Notes on antibody Fv mutants against ribonuclease P protein component 1

The target is ribonuclease P protein component 1 from an archaeon, part of the enzyme that trims precursor tRNA. The chain shown may be one domain of it.

Target sequence: MITPHNILRHELIGLKVEIVSSPNKSLVGIKGRVVDETRNMLFIETEKKVVKIPKALAVFLFHLDNCKVKVDGRLLIGRPEERLKKKIKPLYPY

The binder is an antibody Fv, with a heavy chain variable domain (HC) and a light chain variable domain (LC). Residues are numbered sequentially along each chain shown, not by an antibody scheme.

Starting design: VH: QVQLQQSGPELVRPGVSVKISCKGSGYTFTDHAMHWVKQSHAKSLEWIGVFKPYTDRTNYNQKFKGRATMTVDKSSSTAYMELARLTSEDSAIYYCARAQFGFEPSKPKYYWGQGTSVTVSS VL: DIVLTQSPASLAVSLGQRATISCRASESLLSYGRNRLNWFQQKPGQPPKLLISAASSLKSGVPARFIGSGSGTDFSLNIHPVEEDDTAMYFCQQDLTEKWTFGGGTKLEIK

In silico complex, binder last:
């Protein structure tokens, strides 16, 4: 079960997501489902296409079962197995 | 007007390989994953795997791992699936398929190729 | 892998009657408020055609006599009233993950 307390250490594939902030304003408002990730990139399938988003350049709003979680993408650098080894403070519901 | 056009029927002997093509049109080929599905003589459907051209990653059903090889040619917008060491149990219709989930993932769109019949006979 | 157990394997129904097809998943298909269970219809010589997504969402252009229901692990497709055009194979499929799995299929015939 994915929660705000463990999302930073969880695989992101399958999560509904929205970009709520970015230095590149054209990214704000992109919505979809995470379909893949690499160390530095998040791949989001929108209604029209899969877009490639640098994790470090966006703040993501993930939709969980009972809440939404806003995550600074810099905290998502690395694959799930790499993130399991990091000391990262959990984020809280939005 | 998304279309997936597959290669024609194959009649082959046991022990050889077959390579099936699937040409995508009406969309940007490299923006979407391509799945492969086997439909056996008994009509059952089995997922073979997925190729993700935006990362070049694959994921294979364990049953087909080591025998199936999925590749793409991005310049021709064509996906391929090669199946090795064929037996009579591999006689089936093989489909390429693309799902599209937009912002509302409970309402996917599915696009299927017309199917490629493979017959393995001695 | 998520196993989908579909029953019955074949079903013969008189015109105008109800056909009921069940699909049971080996684990919950509920994800973020949506059941990731689809129903496909397949006629001879054709690829599968999506009828219902998310257990109960009818695809545009599909007649309202197709009704999907269920949640979690237990799902059903009801066709009422059954018409001659409904002679086909029916499959449940999960797309909770990219590793799709399918039910064994149900052949619907008109008596």
């Amino acid at each position: 079960m994915i929660t705000p307390h463990n999302i930073l250490r969880h695989e992101l594939i399958g999560l509904k997501v929205e970009i709520v902030s970015s230095p590149n304003k054209s990214l704000v408002g992109i919505k979809g489902r995470v379909v893949d990730e690499t160390r530095n990139m998040l791949f989001i399938e929108t209604e029209k296409k899969v877009v490639k988003i640098p994790k470090a350049l966006a703040v993501f709003l993930f939709h969980l079962d009972n809440c939404k979680v806003k995550v600074d993408g810099r905290l998502l650098i690395g694959r799930p197995e790499e993130r399991l080894k990091k000391k990262i403070k959990p984020l809280y519901p939005y | 007007q998304v279309q997936l056009q597959q290669s024609g029927p194959e009649l082959v002997r046991p022990g050889v390989s077959v390579k099936i093509s699937c040409k995508g049109s009406g969309y940007t080929f490299t923006d979407h994953a391509m799945h492969w599905v086997k439909q056996s003589h008994a009509k059952s459907l089995e997922w073979i795997g997925v190729f993700k051209p935006y990362t070049d990653r694959t994921n294979y059903n364990q049953k087909f791992k080591g025998r199936a090889t999925m590749t793409v040619d991005k310049s021709s917008s064509t996906a391929y699936m090669e199946l090795a060491r064929l037996t009579s149990e591999d006689s089936a219709i093989y489909y390429c398929a693309r799902a599209q989930f937009g912002f509302e993932p409970s309402k996917p769109k599915y696009y299927w190729g017309q199917g490629t019949s493979v017959t393995v006979s001695s | 892998d998520i196993v989908l157990t579909q029953s019955p394997a074949s079903l013969a129904v008189s015109l105008g009657q109800r056909a009921t097809i069940s699909c049971r998943a080996s684990e919950s298909l509920l994800s973020y408020g949506r059941n990731r269970l689809n129903w496909f219809q397949q006629k001879p010589g054709q690829p599968p055609k999506l009828l219902i997504s998310a257990a109960s969402s009818l695809k545009s252009g599909v007649p309202a006599r197709f009704i999907g229901s269920g949640s979690g692990t237990d799902f059903s497709l009801n066709i009422h009233p059954v018409e001659e055009d409904d002679t086909a194979m029916y499959f449940c499929q999960q797309d909770l993950t990219e590793k799709w799995t399918f039910g064994g299929g149900t052949k619907l015939e008109i008596k």

In the starting model the HC does most of the work. In CDR-H1, D31 lies against target K49 and shares a backbone hydrogen bond with V50, while the H32 side chain bonds to the backbone of K48. In CDR-H2, K52, T55 and R57 gather around target D36, with R57 forming a salt bridge to it, and Y54 covers V35, F43 and V50. In CDR-H3, Q100 bonds to the backbone of E47, F101 rests on E45, and F103 lies over K16, K31 and G32. The LC adds Y32 in CDR-L1, which rests on L15, H63 and L64, and R36, which sits near the like-charged R33. All structures and outcomes here are computed predictions scored at the interface, not measurements; whether any of these designs binds is unknown.

The first mutant carries HC G102T, in CDR-H3. It underperforms the template in silico, so the template is kept. G102 makes only light contact with target G32, E45, T46 and E47, and the model does not place T102 reliably. One inference is that there is little room here for a side chain.

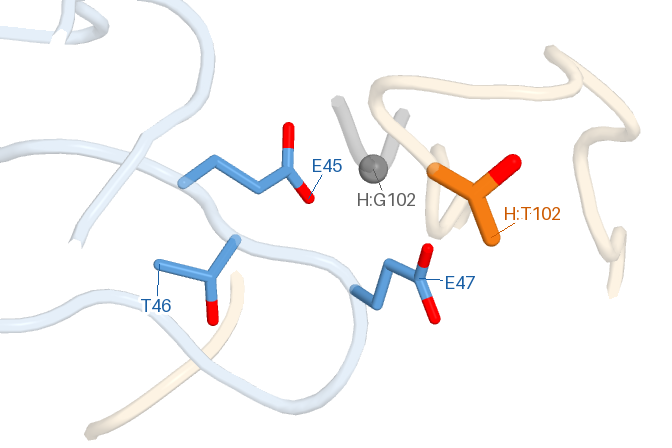
HC G102T near target E45, T46 and E47, with the old side chain in gray, the new one in orange and target residues in blue. Throughout, dashed lines are the polar contacts of just the one model drawn; the text goes by what most predictions agree on, which may be fewer bonds.

The next mutant carries HC K52F, in CDR-H2. The mutation is predicted to impair binding, and the template stands. K52 bonds through its side chain to the backbone of target V35 and lies along D36. Phenylalanine has neither the charge nor the hydrogen-bonding group, which probably explains the loss, though the mutant's own contacts are too uncertain to read.

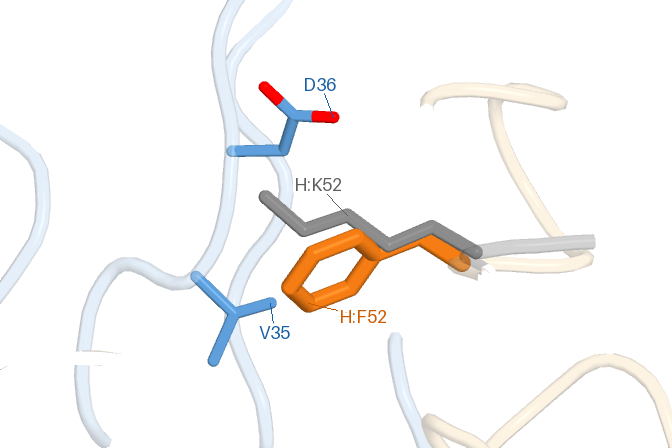
HC K52F laid onto the earlier design's pose, near target V35 and D36.

Two HC mutations come together in this mutant: H32Q in CDR-H1 and A99Y in CDR-H3. The modelled interaction gets weaker, and neither mutation is carried forward. H32 bonds to the backbone of target K48, and A99 only grazes E45. Neither new side chain has a dependable position. The bulk of tyrosine in place of a tiny alanine may be a problem, but the pair cannot be separated.

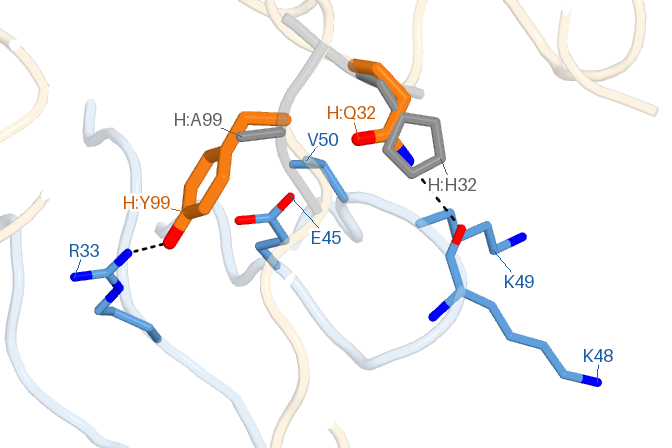
HC H32Q and A99Y, near target R33, E45, K48, K49 and V50.

This mutant combines HC Y54Q, HC A99Y and LC R36N. Computed binding goes down, and the template remains as it was. Y54 rests on target V35, F43 and V50, A99 sits at the edge of E45, and R36 is near the like-charged R33. With the mutant's contacts unresolved, the likeliest reason is that glutamine gives up the aromatic surface facing V35, F43 and V50, but any of the three could contribute.

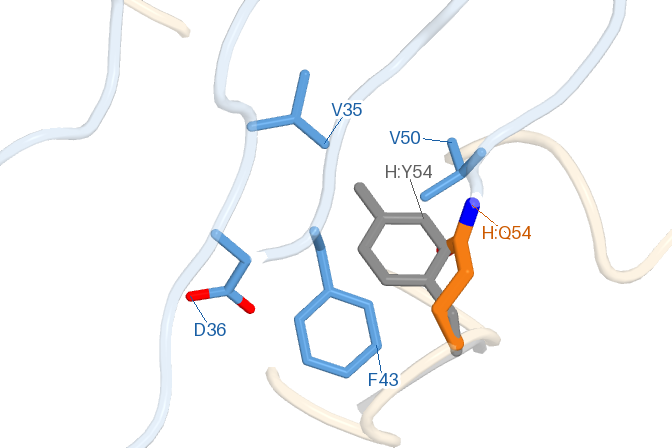
HC Y54Q laid onto the earlier design's pose, near target V35, D36, F43 and V50.

HC H32N is paired with LC Y32K, so both chains change in their first CDR. The result is a predicted loss, and the template is unchanged. H32 supplies the bond to the backbone of target K48; Y32 rests on L15, H63 and L64, and its backbone bonds to D65. No trustworthy replacement contacts are seen. Asparagine is smaller than histidine and may not reach as well, but the two mutations are not isolated.

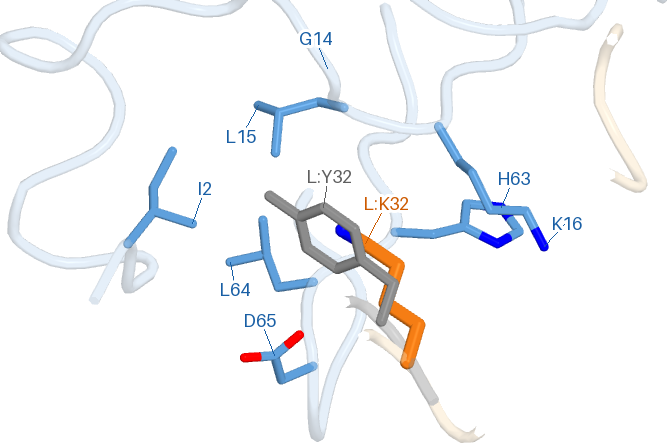
LC Y32K, near target I2, G14, L15, K16, H63, L64 and D65.

HC A99R is tried alone. It underperforms in silico, and A99 stays in the template. Arginine might be expected to suit nearby target E45, since their charges are opposite, yet the model gives it no settled position. An inference that also fits A99Y is that a large side chain is poorly accommodated here.

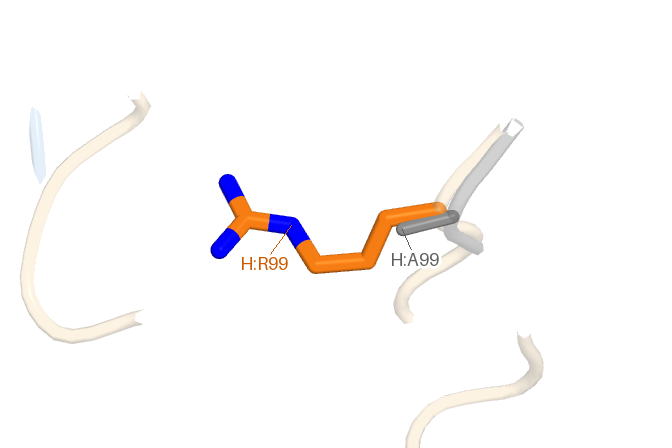
HC A99R laid onto the earlier design's pose, with no target residue close enough to be drawn.

Three mutations are made at once: HC T55K, HC Q100E and LC Y32K. Binding is predicted to suffer, and the template is retained. T55 bonds to target D36 and touches F43, Q100 bonds to the backbone of E47, and Y32 covers L15, H63 and L64. The new contacts cannot be relied on. Q100E puts a negative charge beside the acidic E47, a plausible source of repulsion, though the blame cannot be assigned within the trio.

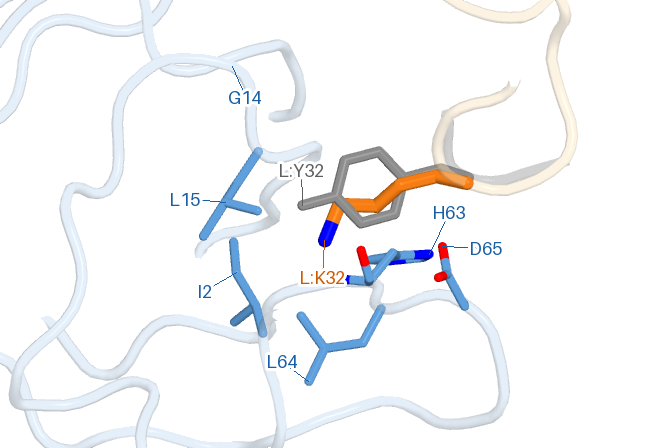
LC Y32K laid onto the earlier design's pose, near target I2, G14, L15, H63, L64 and D65.

The next mutant carries HC F101Q, HC F103W and LC Y32R. It outperforms the template in silico and becomes the new template with all three mutations. Where F101 rested on target E45, Q101 bonds to it through its backbone. W103 keeps K16, K31 and G32, adds V17 and H63, and gains a backbone bond to E47. R32 bonds to the backbone of H63 and still touches L64. Nearby, Q100 and G102 pick up contacts as well. The larger aromatic surface of tryptophan probably helps, but the gain belongs to the trio.

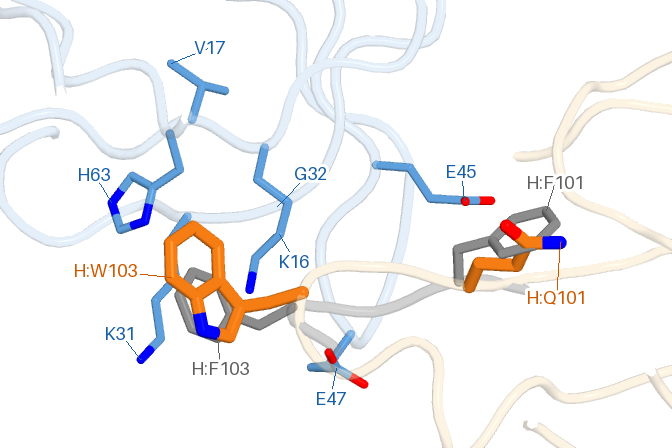
HC F103W and F101Q, near target K16, V17, K31, G32, E45, E47 and H63.

On this new template, HC K52N is tried by itself. Computed binding goes down by a large margin, and K52 stays. The lysine's bond to the backbone of target V35 and its contact with D36 have no reliable counterpart in the mutant. Asparagine is shorter and uncharged, so it may be unable to replace either.

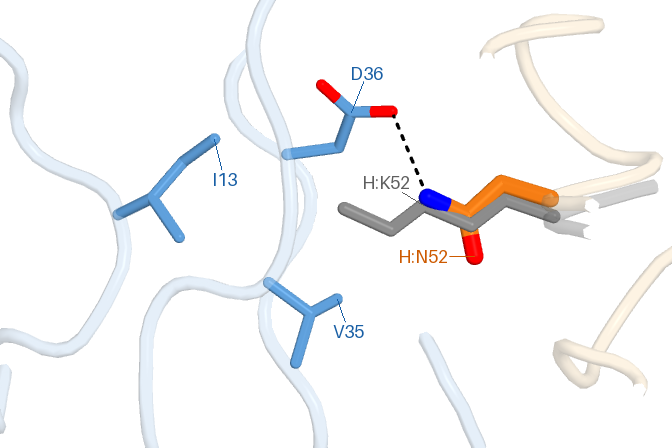
HC K52N, near target I13, V35 and D36.

HC D31G, HC T55A and HC E104D are combined, one in each heavy chain CDR. The modelled interaction gets far weaker, and none of the three is kept. D31 lies against target K49, T55 bonds to D36 and touches F43, and the backbone of E104 bonds to E47. The mutant offers no dependable view of what replaces them. D31G removes a negative charge facing the positive K49, a likely cost, but not one the trio isolates.

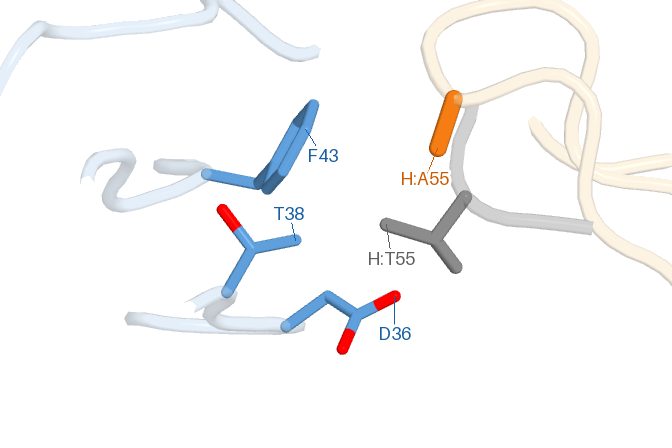
HC T55A, near target D36, T38 and F43.

HC P108I, in CDR-H3, is paired with LC T97N, in CDR-L3. The pair is predicted to improve binding, and both mutations enter the template. Neither position holds a steady target contact before or after. Elsewhere, H32 regains its bond to the backbone of K48 and LC R32 now rests on K16, while Q100 loses its contacts with E45 and K48 and G102 loses its bond to E45. These mixed shifts do not explain the gain.

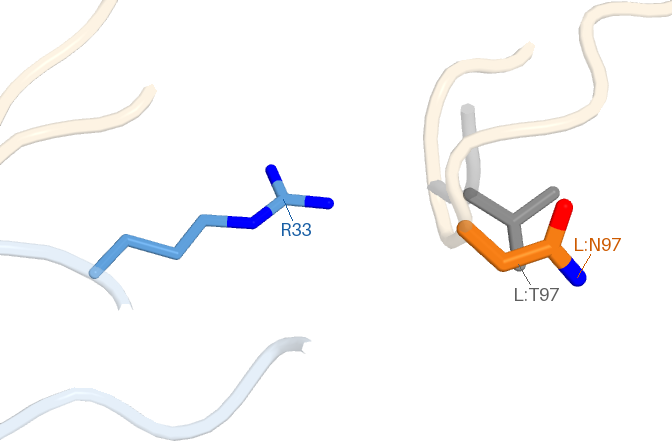
LC T97N, near target R33.

This mutant joins HC T55R and HC R57Y, both in CDR-H2, with LC L96D in CDR-L3. It underperforms by a wide margin in silico, and the template holds. R57 forms a salt bridge with target D36 and bonds to the backbone of E37; T55 also engages D36, and L96 lightly touches R33. The replacements have no firm placement. Tyrosine cannot supply the positive charge that answers D36, which may matter most, but the three changes are entangled.

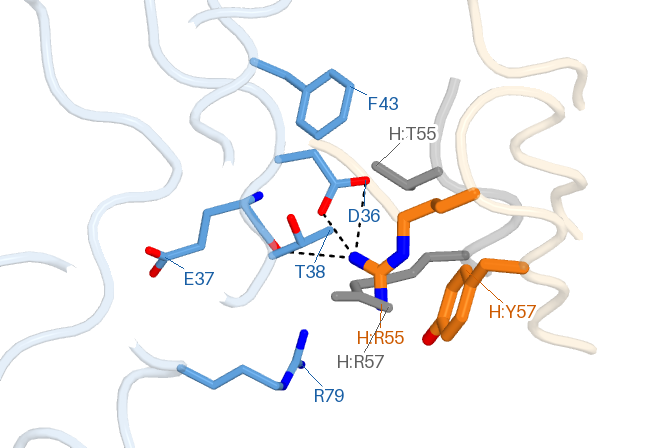
HC T55R and R57Y, near target D36, E37, T38, F43 and R79.

HC W103D is tested alone in CDR-H3. The predicted loss is large, and W103 is kept. The tryptophan spreads over target K16, V17, K31, G32 and H63, whereas the aspartate's position is unclear. Its negative charge might seem to suit the two lysines, so the inference is that broad aromatic surface counts for more here.

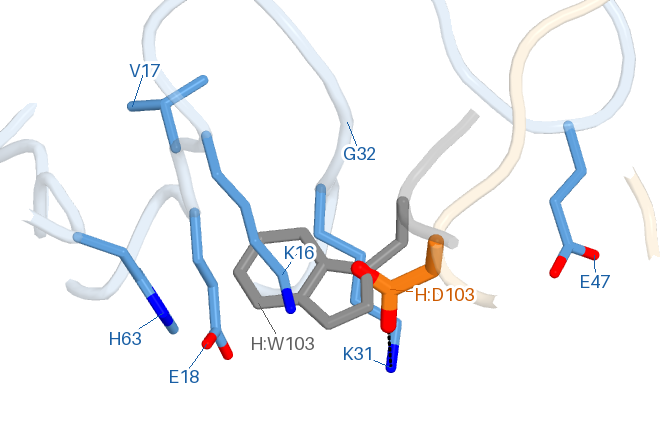
HC W103D, near target K16, V17, E18, K31, G32, E47 and H63.

HC T55R, HC G102Y and HC W103K go in together. Binding is predicted to be severely impaired, and the template is unchanged. The binder settles in a different pose, and none of the three new side chains keeps a steady target contact. W103K gives up the aromatic surface and places a positive charge where target K16 and K31 lie, so repulsion is a reasonable guess, but the shift cannot be pinned on one mutation.

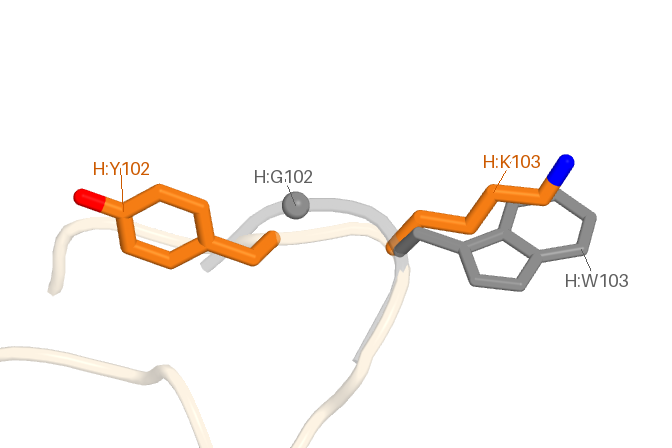
HC W103K and G102Y, with the old binder laid onto the new pose and no target residue close enough to be drawn.

HC K52R is combined with LC R36V. Computed binding falls sharply, and both original residues remain. R52 still lies against target D36 but loses the bond to the backbone of V35. V36 makes no steady contact, LC R34 moves up against the like-charged R33, and LC R32 gives up K16 and H63. Keeping the positive charge at position 52 is evidently not enough in this pair; the lost hydrogen bond may be part of the reason.

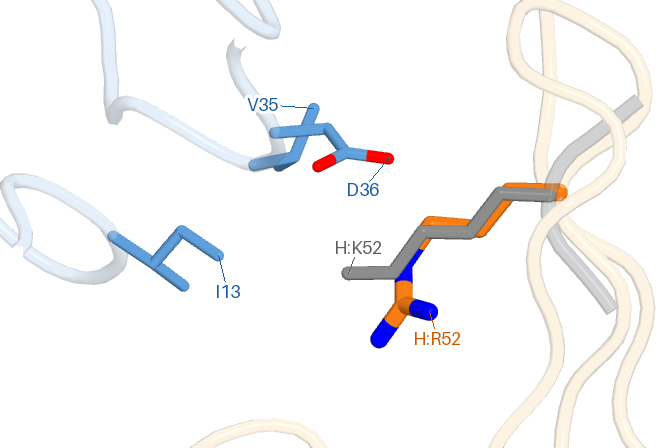
HC K52R, near target I13, V35 and D36.

The next mutant carries HC W103F, HC K107R and LC R32Y. It falls far short of the template in silico, and all three are dropped. W103 covers K16, V17, K31, G32 and H63, K107 grazes E47, and R32 touches K16 and bonds to the backbone of H63. The mutant's contacts are not modelled with confidence. Phenylalanine offers less aromatic surface than tryptophan, which may count, though the other two changes are not ruled out.

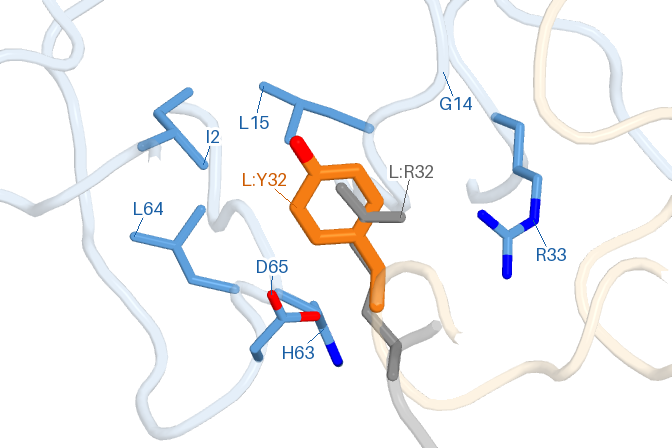
LC R32Y, near target I2, G14, L15, R33, H63, L64 and D65.

HC D31E is a single mutation in CDR-H1. It outperforms the template in silico and is carried forward. E31 keeps the contact with target K49 and the backbone bond to V50, and adds a salt bridge with K49. The charge is the same as before, so the longer side chain probably lets the acid engage the lysine more fully.

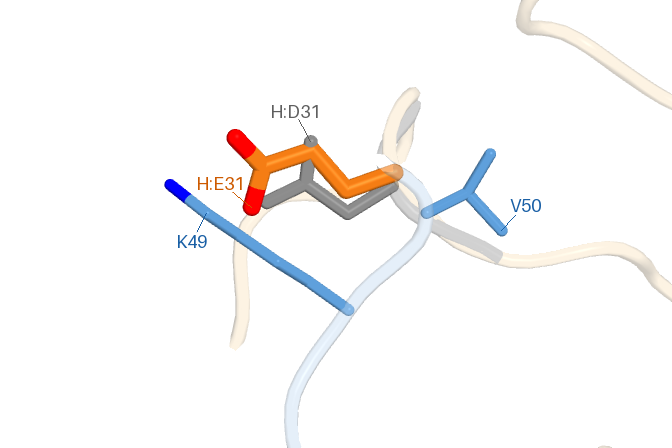
HC D31E, near target K49 and V50.

That mutant is the best design overall. It differs from the start by HC D31E, F101Q, F103W and P108I and by LC Y32R and T97N, and it is predicted to be far better than the starting design, with moderate confidence in its interface.

Final design: VH: QVQLQQSGPELVRPGVSVKISCKGSGYTFTEHAMHWVKQSHAKSLEWIGVFKPYTDRTNYNQKFKGRATMTVDKSSSTAYMELARLTSEDSAIYYCARAQQGWEPSKIKYYWGQGTSVTVSS VL: DIVLTQSPASLAVSLGQRATISCRASESLLSRGRNRLNWFQQKPGQPPKLLISAASSLKSGVPARFIGSGSGTDFSLNIHPVEEDDTAMYFCQQDLNEKWTFGGGTKLEIK

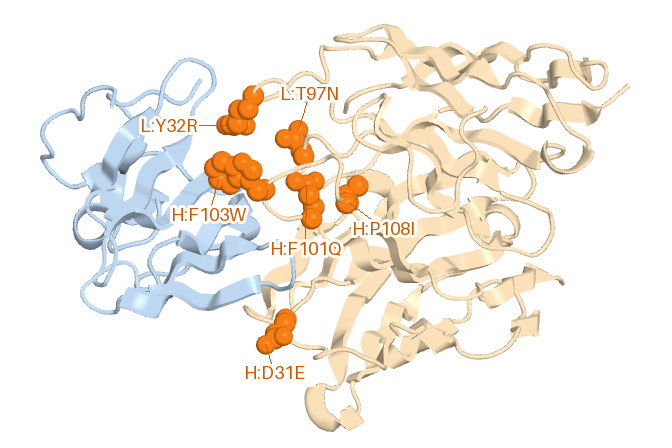
The whole final complex, with the target in pale blue, the binder in pale orange and the side chains that differ from the start as orange spheres.

What this target wants, as far as the predictions show, is a heavy chain that matches its charges and covers its exposed nonpolar patches. At HC 31 they favor an acid facing K49, with glutamate ahead of aspartate. At HC 52 they favor lysine: phenylalanine and asparagine each fail alone, and arginine fails alongside another change. HC R57 and T55 both engage D36, and every mutant altering either does worse, though always in combination. Y54 supplies aromatic cover for V35, F43 and V50, and its one replacement, also in a combination, loses. At HC 103 a broad aromatic is favored over K16, V17, K31, G32 and H63; aspartate alone is strongly disfavored, and the cases for tryptophan over phenylalanine and against lysine come from combinations. HC 99 and 102 are best left small, since arginine at 99 and threonine at 102 each lose alone. At LC 32 arginine is part of a winning trio while lysine appears only in losing mutants, so positive charge alone does not settle that position. The predictions advise against acid near E47, against bulk at the tight CDR-H3 positions, and against trading away the residues that answer D36.